Scientist: This site on a Streptomyces ADP-ribosylglycohydrolase family protein mixes charged and aromatic side chains on helices. How can an antibody Fv cover the greasy surfaces without burying charges unpaired?

The target is: MADIPDSLIALERSAEVERAKLAGLTGSEYDAQRRRWRTAYDAVCAAIADRSAMTGEDRGALERSVQEAVRHTHEDPAVE

The starting Fv is: VH: QITLKESGPTLVKPTQTLTLTCTFSGFSLFGGYEFVSWIRQPPGKALEWLASIEASDIKAYNPSLKSRLTVTKDTSKNQVVLTMTNMDPVDTATYYCARESFFTLDYWGQGTLVTVSS VL: DIQMTQSPSSLSTSVGDRVTITCRASQDVENYLAWYQQKPGKAPKLLIYDANKLQSGVASRFSGSGSGTDFTFTISSLQPEDVATYFCQQGAYTPLTFGQGTKLEIK

Structure prediction before any mutation:
């Protein structure tokens, strides 16, 4: 597993927060929130592109690793 | 390589429930940002969006059809399932599943024609 | 629901000609506008997203422009393989809605 920077994990978490806010929304509220999520996701994509260029890692593989890293951290709440 | 493929019955009688399965590869609904969407196209007519679903089970439905539609997923099988109740001959169409990235449908399945008749 | 009106409904022109298709949204959709190509019996293929961005693997003769309510799709030099129906799709509001299409033929 690649050593994923804390800053990239933080961006992914921010995008996940915006995605989670979609739940239960309909109509114009859903549409507006989806645009906010898009903005957060664009920041993740830019950071992933920068890291891919720096390290030579495949972008798709890096995207999946970052998503898994955030999902694992978020889904280990048994202790918290 | 991203691919999607629709499967299910091609002939349905009026009032029956249609169940279609989309099987995809090259991406997953595990922690990703993509939705899988269902779109239909009646012969010679415009495309109509039906429903979308994403990794955390967030769903969106076309309001005009919402009472008849259910979309679910099986992440381990890379499958999304559409159920549409009370089928009528006007529902005859080619049904597509597609990957959706922020309301844009960047990869489509080949489609499956569903005919609703007696 | 946002109505998408395309013009013209059909177009017949010559190889090498510039082709222009327009799409109008019934309300402001910002830049959330996509263009698709569909050949008979085939699934749609995404060509342009976000009004003016070329999808990966799509020929550079295809382009898009516009924002808000008025959008234009252009083929700079028509090729024989471009015979298809073209349609726009707005992504700003649910339900996602599509234009009825423009059928493009070669004279």
């Amino acid at each position: 597993m690649a050593d994923i920077p804390d800053s990239l994990i933080a961006l992914e978490r921010s995008a996940e927060v915006e995605r989670a806010k979609l739940a239960g929304l309909t109509g114009s509220e859903y549409d507006a929130q989806r645009r906010r999520w898009r903005t957060a996701y664009d920041a993740v994509c830019a950071a992933i592109a920068d890291r891919s260029a720096m390290t030579g890692e495949d972008r798709g593989a890096l995207e999946r690793s970052v998503q898994e890293a955030v999902r694992h951290t978020h889904e280990d709440p048994a202790v918290e | 390589q991203i691919t999607l493929k629709e499967s299910g019955p091609t002939l349905v009688k009026p009032t029956q429930t249609l169940t279609l399965t989309c099987t995809f590869s090259g991406f997953s609904l595990f922690g990703g940002y993509e939705f899988v969407s269902w779109i239909r196209q009646p012969p010679g007519k415009a495309l109509e969006w039906l429903a979308s679903i994403e990794a955390s089970d967030i769903k969106a439905y076309n309001p005009s059809l919402k009472s008849r539609l259910t979309v679910t997923k099986d992440t381990s099988k890379n499958q999304v399932v559409l159920t549409m109740t009370n089928m009528d001959p006007v529902d005859t169409a080619t049904y597509y599943c597609a990957r959706e990235s922020f309301f844009t449908l960047d990869y489509w399945g080949q489609g499956t024609l569903v005919t609703v008749s007696s | 629901d946002i109505q998408m009106t395309q013009s013209p409904s059909s177009l017949s022109t010559s190889v090498g000609d510039r082709v222009t298709i327009t799409c109008r949204a019934s309300q402001d959709v910002e830049n959330y506008l996509a263009w698709y190509q569909q050949k008979p019996g085939k699934a749609p293929k995404l060509l342009i997203y976000d009004a003016n961005k070329l999808q990966s693997g799509v020929a550079s003769r295809f382009s898009g422009s516009g924002s808000g309510t008025d959008f234009t799709f252009t083929i700079s030099s028509l090729q024989p393989e471009d015979v298809a129906t073209y349609f726009c799709q707005q992504g700003a509001y649910t339900p996602l809605t599509f234009g009825q299409g423009t059928k493009l033929e070669i004279k």

Colleague: The structures and binding effects are all a model's plausible guesses, not measurements. HC and LC mark the binder's heavy and light chains, each numbered sequentially.

Scientist: Suppose we introduce HC E100Q and LC E30A. What happens to binding?

Colleague: Little change is predicted, so the start remains the working design. HC 100, in CDR-H3, loses its salt bridge to target R34, and LC 30 stops grazing target R35. New contacts, including an LC A92 backbone hydrogen bond to target R34, may compensate.

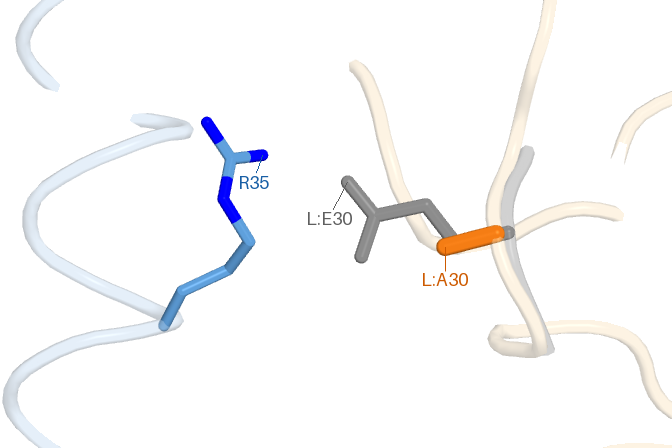
LC E30A near target R35, with the old side chain gray, the new orange and the target blue. Dashes in these pictures mark polar contacts in a single prediction; a bond that most other predictions lack is treated as absent in the text.

Scientist: Which binds more tightly, the working design or a candidate with HC A60W and HC F103I?

Colleague: The working design, by prediction. The CDR-H2 tryptophan adds target L22 to alanine's contact with Y30, and isoleucine, like phenylalanine, meets target R34. These contacts don't explain the decline.

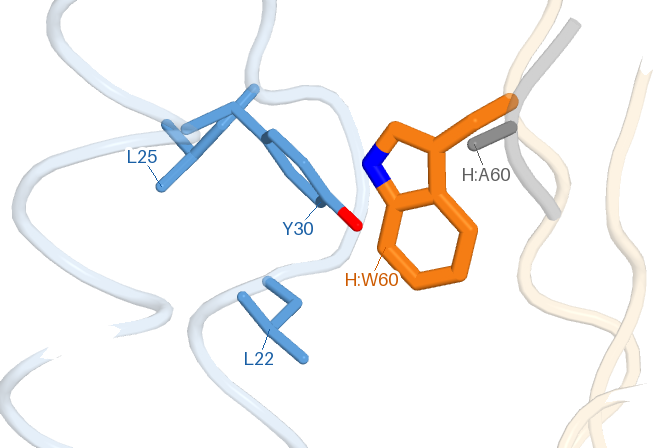
HC A60W beside target L22, L25 and Y30.

Scientist: Should we expect improvement from HC A55Q, LC Y93R and LC T94Y?

Colleague: No, expect a large decline. The candidate cannot be placed reliably. HC A55 has no stable contact to lose, but in CDR-L3, LC Y93 rests against target D31, while LC T94 hydrogen-bonds to it and touches target Y30. Disturbing that patch may be the cost.

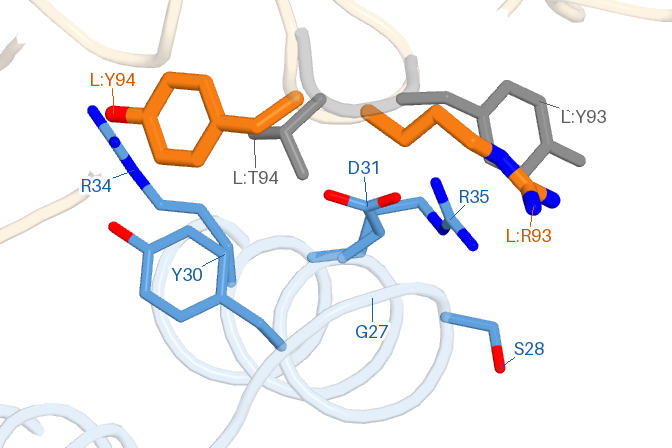
LC T94Y and Y93R overlaid on the earlier pose, near target Y30, D31 and R35.

Scientist: Do HC G31T and HC F102H strengthen the hold?

Colleague: No, predicted binding stays roughly level. Phenylalanine lies against target W37, R38 and Y41; histidine keeps only Y41 but adds a hydrogen bond to it, perhaps an even trade. The threonine just brushes target Q67 and R71.

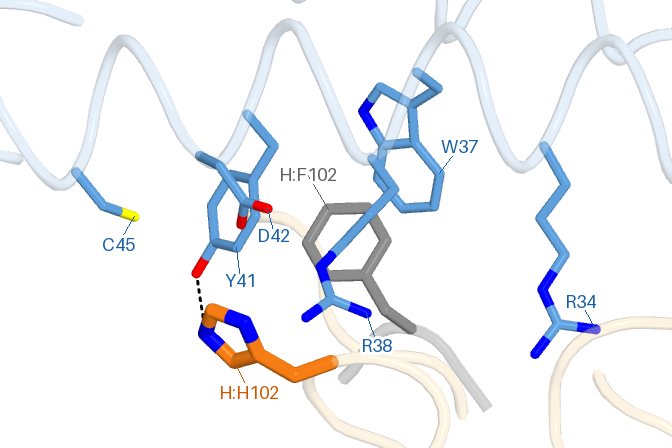
HC F102H among target W37, R38 and Y41.

Scientist: What would HC Y33E, F35D and F102D do together?

Colleague: Predicted binding falls sharply, and no trustworthy pose emerges. The original rings all touch target W37, and HC Y33 and F102 also cover target Y41. Carboxylates are costly to strip of water, so this many probably suit that aromatic patch poorly.

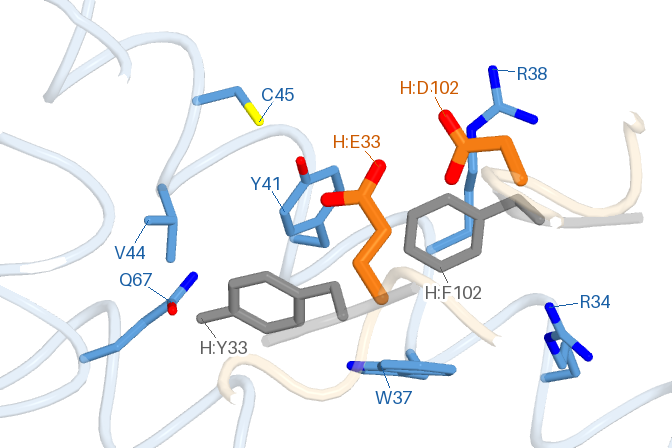
HC Y33E and F102D overlaid on the earlier pose, near target W37, R38 and Y41.

Scientist: How does a candidate with HC G31D, HC Y33D and LC N31K compare with the working design?

Colleague: They look equivalent in prediction. HC 33, in CDR-H1, trades its hydrogen bond to target E12 and much of its packing for a salt bridge to target R19. LC K31 pairs with target D42 but sits near the like-charged R38, and HC 31 still skims target R71. Gains and losses may cancel.

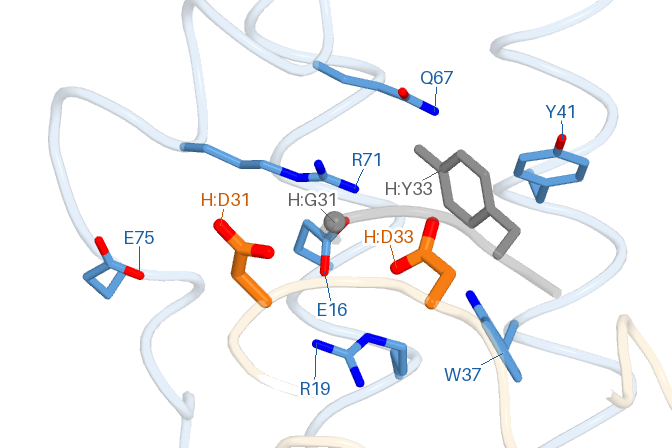
HC Y33D and G31D near target R19, W37 and R71.

Scientist: If we introduce HC F102G and LC E30D, should the binder improve?

Colleague: Yes, improvement is expected, and this becomes the working design. HC 102 gives up its ring packing and hydrogen-bonds to target R38 through its backbone, while LC 30 loses its faint touch on target R35. Glycine may let the loop settle closer, though neither mutation is tested alone.

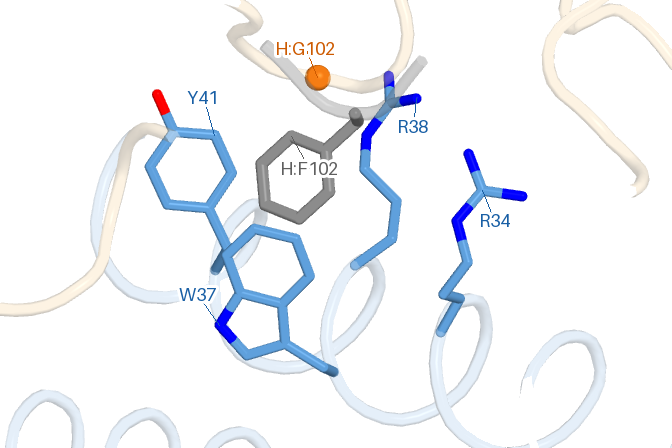
HC F102G beside target W37, R38 and Y41.

Scientist: Do HC Y33D, LC G91D and LC A92D tighten binding?

Colleague: Yes, predicted binding strengthens, and all three carry forward. LC 91 and 92 previously offer only backbone hydrogen bonds; now they form salt bridges to target R38 and R35 respectively, plausibly matching that positive cluster. HC 33 leaves target E12 and Y41 for R19, and HC F103 picks up target Y41, although the HC G102 hydrogen bond goes.

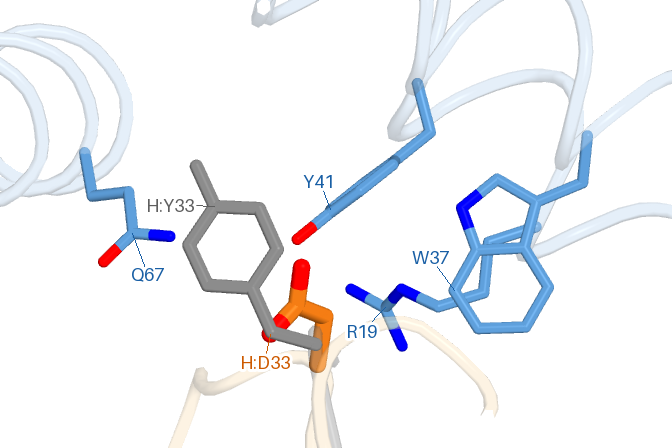
HC Y33D near target R19, W37 and Y41, with the old binder overlaid on the new pose.

Scientist: Suppose we add HC G32W and HC A60W. What follows?

Colleague: Much weaker binding is predicted. Where glycine hardly reaches the target, HC W32 spreads across target E12, R19, W37 and their neighbors, while HC D33 loses target R19. HC 60 still meets target Y30. The bulk may crowd CDR-H1 despite the added contacts.

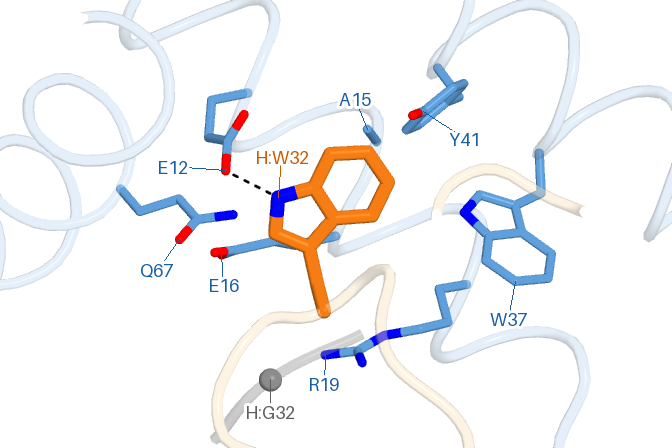
HC G32W among target E12, R19, W37 and Y41.

Scientist: Compare HC G102W plus LC D91E with the working design. Which holds tighter?

Colleague: The working design, by a wide predicted margin. Tryptophan turns a glancing contact with target Y41 into packing against Y41 and E63. LC E91 keeps the salt bridge to target R38 but loses the backbone hydrogen bond to it. Either larger side chain might spoil a close fit.

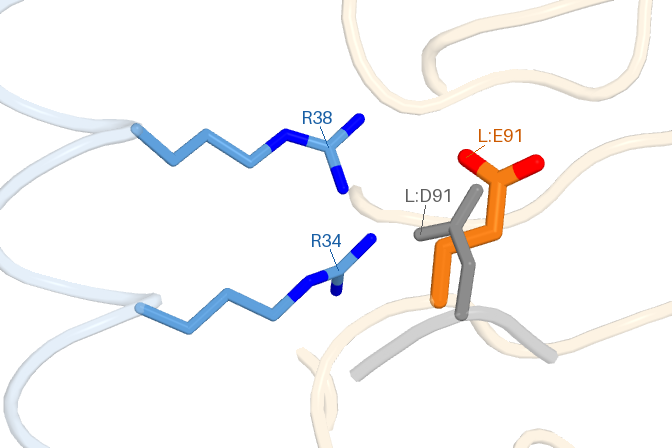
LC D91E beside target R34 and R38.

Scientist: Would you expect HC F35D and HC F103Q to help?

Colleague: No, expect a steep decline, with no dependable pose. HC F35 normally touches target W37, and HC F103 spans target R34, W37, R38 and Y41. Polar replacements probably dismantle that hydrophobic center.

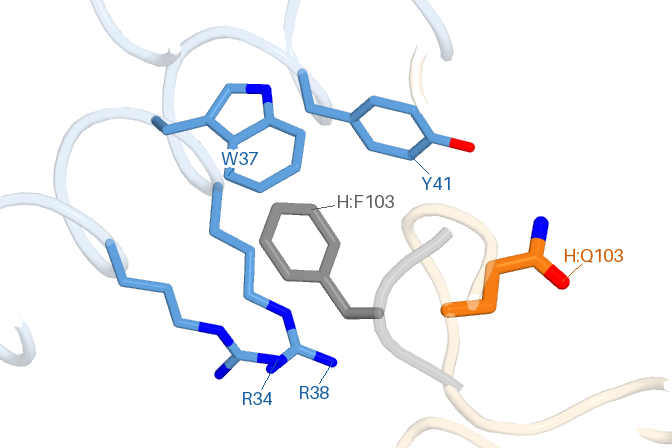
HC F103Q overlaid on the earlier pose, among target R34, W37, R38 and Y41.

Scientist: Does LC D91E with LC T94M strengthen the grip?

Colleague: No, modelled binding weakens. Glutamate again loses the backbone hydrogen bond to target R38, and LC D50 loses its salt bridge there. Methionine adds packing against target R34 but lacks threonine's hydroxyl for bonding to target D31. Either mutation could be responsible.

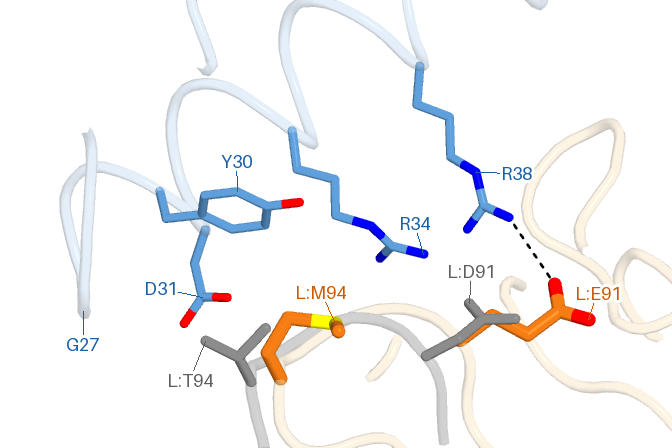
LC T94M and D91E near target Y30, D31, R34 and R38.

Scientist: What happens with HC F30L, G32W and I58Y?

Colleague: Binding is predicted to weaken greatly. HC W32 again lies across the target helix bearing R19, and HC D33 again loses that arginine. HC Y58 reaches target Y30 and the L25 backbone, while HC A60 loses target Y30. HC 30 stays out of contact. Crowding is again a reasonable suspicion.

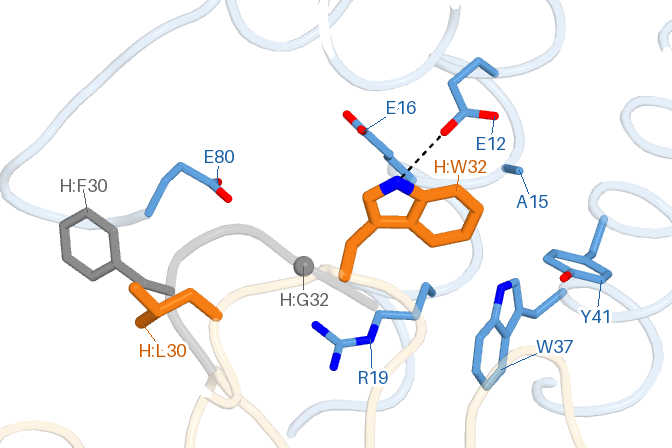
HC G32W and F30L with target E12, E16, R19 and W37.

Scientist: Which binds better, the working design or one with HC G31N, E54D and S101A?

Colleague: Neither, as computed. HC 31 swaps a backbone hydrogen bond to target R71 for packing, the shorter acid at HC 54 still pairs with target R19, and HC 101 makes no lasting contact either way.

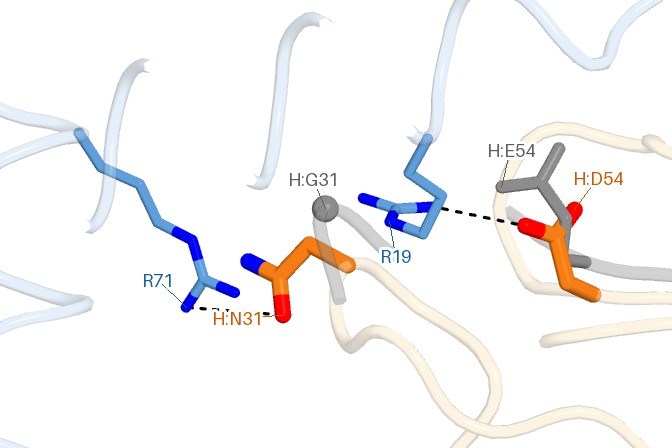
HC G31N and E54D beside target R19 and R71.

Scientist: Should HC E54N with LC L96F improve the binder?

Colleague: Yes, a gain is expected, and both join the working design. LC F96 reaches target R34, which leucine does not, and rings sit well against arginine's flat end. HC 54 surrenders its salt bridge to target R19, but HC D33 forms one instead. The mutations' contributions can't be separated.

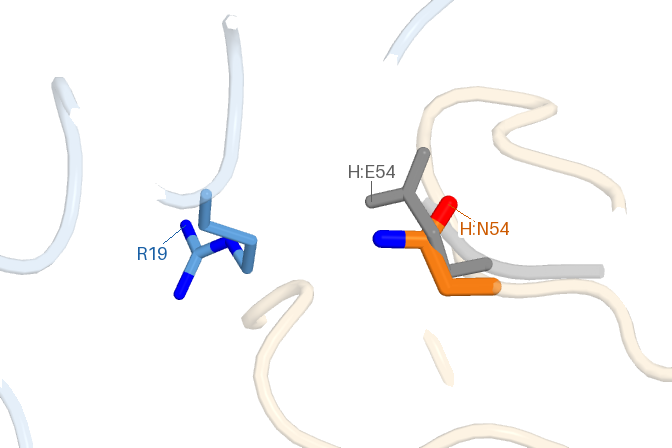
HC E54N beside target R19.

Scientist: Do HC D33E and LC Y93N strengthen binding?

Colleague: No, it is predicted to stay about the same, so neither is kept. HC 33 exchanges its salt bridge to target R19 for a hydrogen bond to Q67, remaining near the like-charged target E12. LC N93 still touches target D31 and adds hydrogen bonds to D31 and R35, possibly balancing that loss.

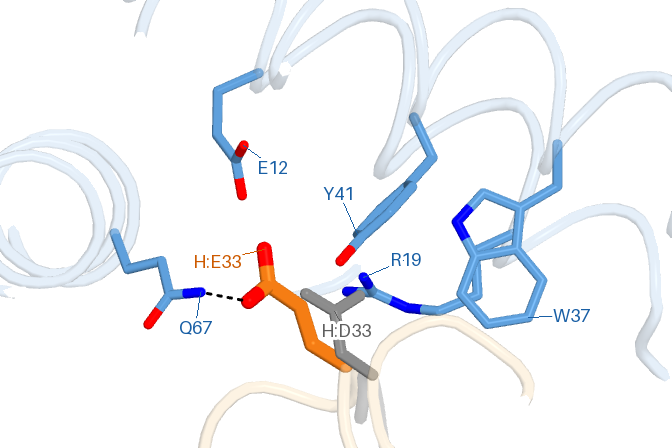
HC D33E near target E12, R19 and Q67.

Scientist: Which design is best overall?

Colleague: The one carrying HC Y33D, E54N and F102G with LC E30D, G91D, A92D and L96F. It is predicted to bind far better than the start, with a confidently modelled interface.

Its sequence is: VH: QITLKESGPTLVKPTQTLTLTCTFSGFSLFGGDEFVSWIRQPPGKALEWLASINASDIKAYNPSLKSRLTVTKDTSKNQVVLTMTNMDPVDTATYYCARESGFTLDYWGQGTLVTVSS VL: DIQMTQSPSSLSTSVGDRVTITCRASQDVDNYLAWYQQKPGKAPKLLIYDANKLQSGVASRFSGSGSGTDFTFTISSLQPEDVATYFCQQDDYTPFTFGQGTKLEIK

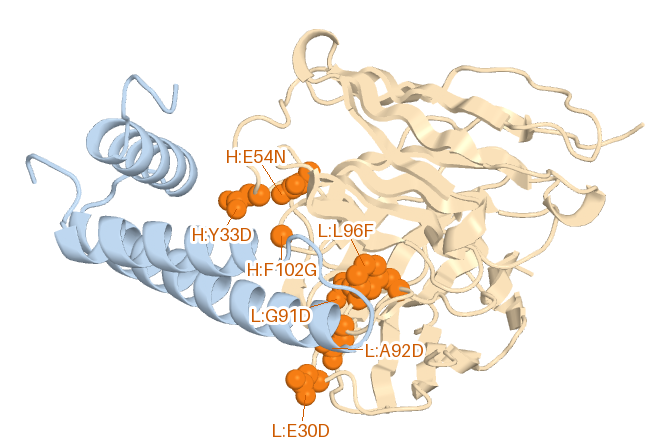
The whole final complex, with the target pale blue, the binder pale orange and the side chains that differ from the start as orange spheres.

Scientist: So what does this target want from a binder?

Colleague: The predictions favor acids facing its arginines, around an aromatic center. LC D30 and D92 pair with target R35, LC D50 and D91 with target R38, HC E100 with target R34, and HC D33 with target R19, though those last two pairings appear replaceable. Rings at HC 35, HC 103 and LC 96 cover the target's W37 and R34 region. HC I58 and A60 supply compact nonpolar contacts, and LC T94 offers a hydroxyl to target D31.

Because the mutations come in groups, individual preferences remain inferences. Still, the predictions favor glycine at HC 32 and 102, and aspartate over glutamate at LC 91. They argue against tryptophan at HC 32, 60 or 102, larger residues at LC 94, and removing the rings at HC 35 and 103.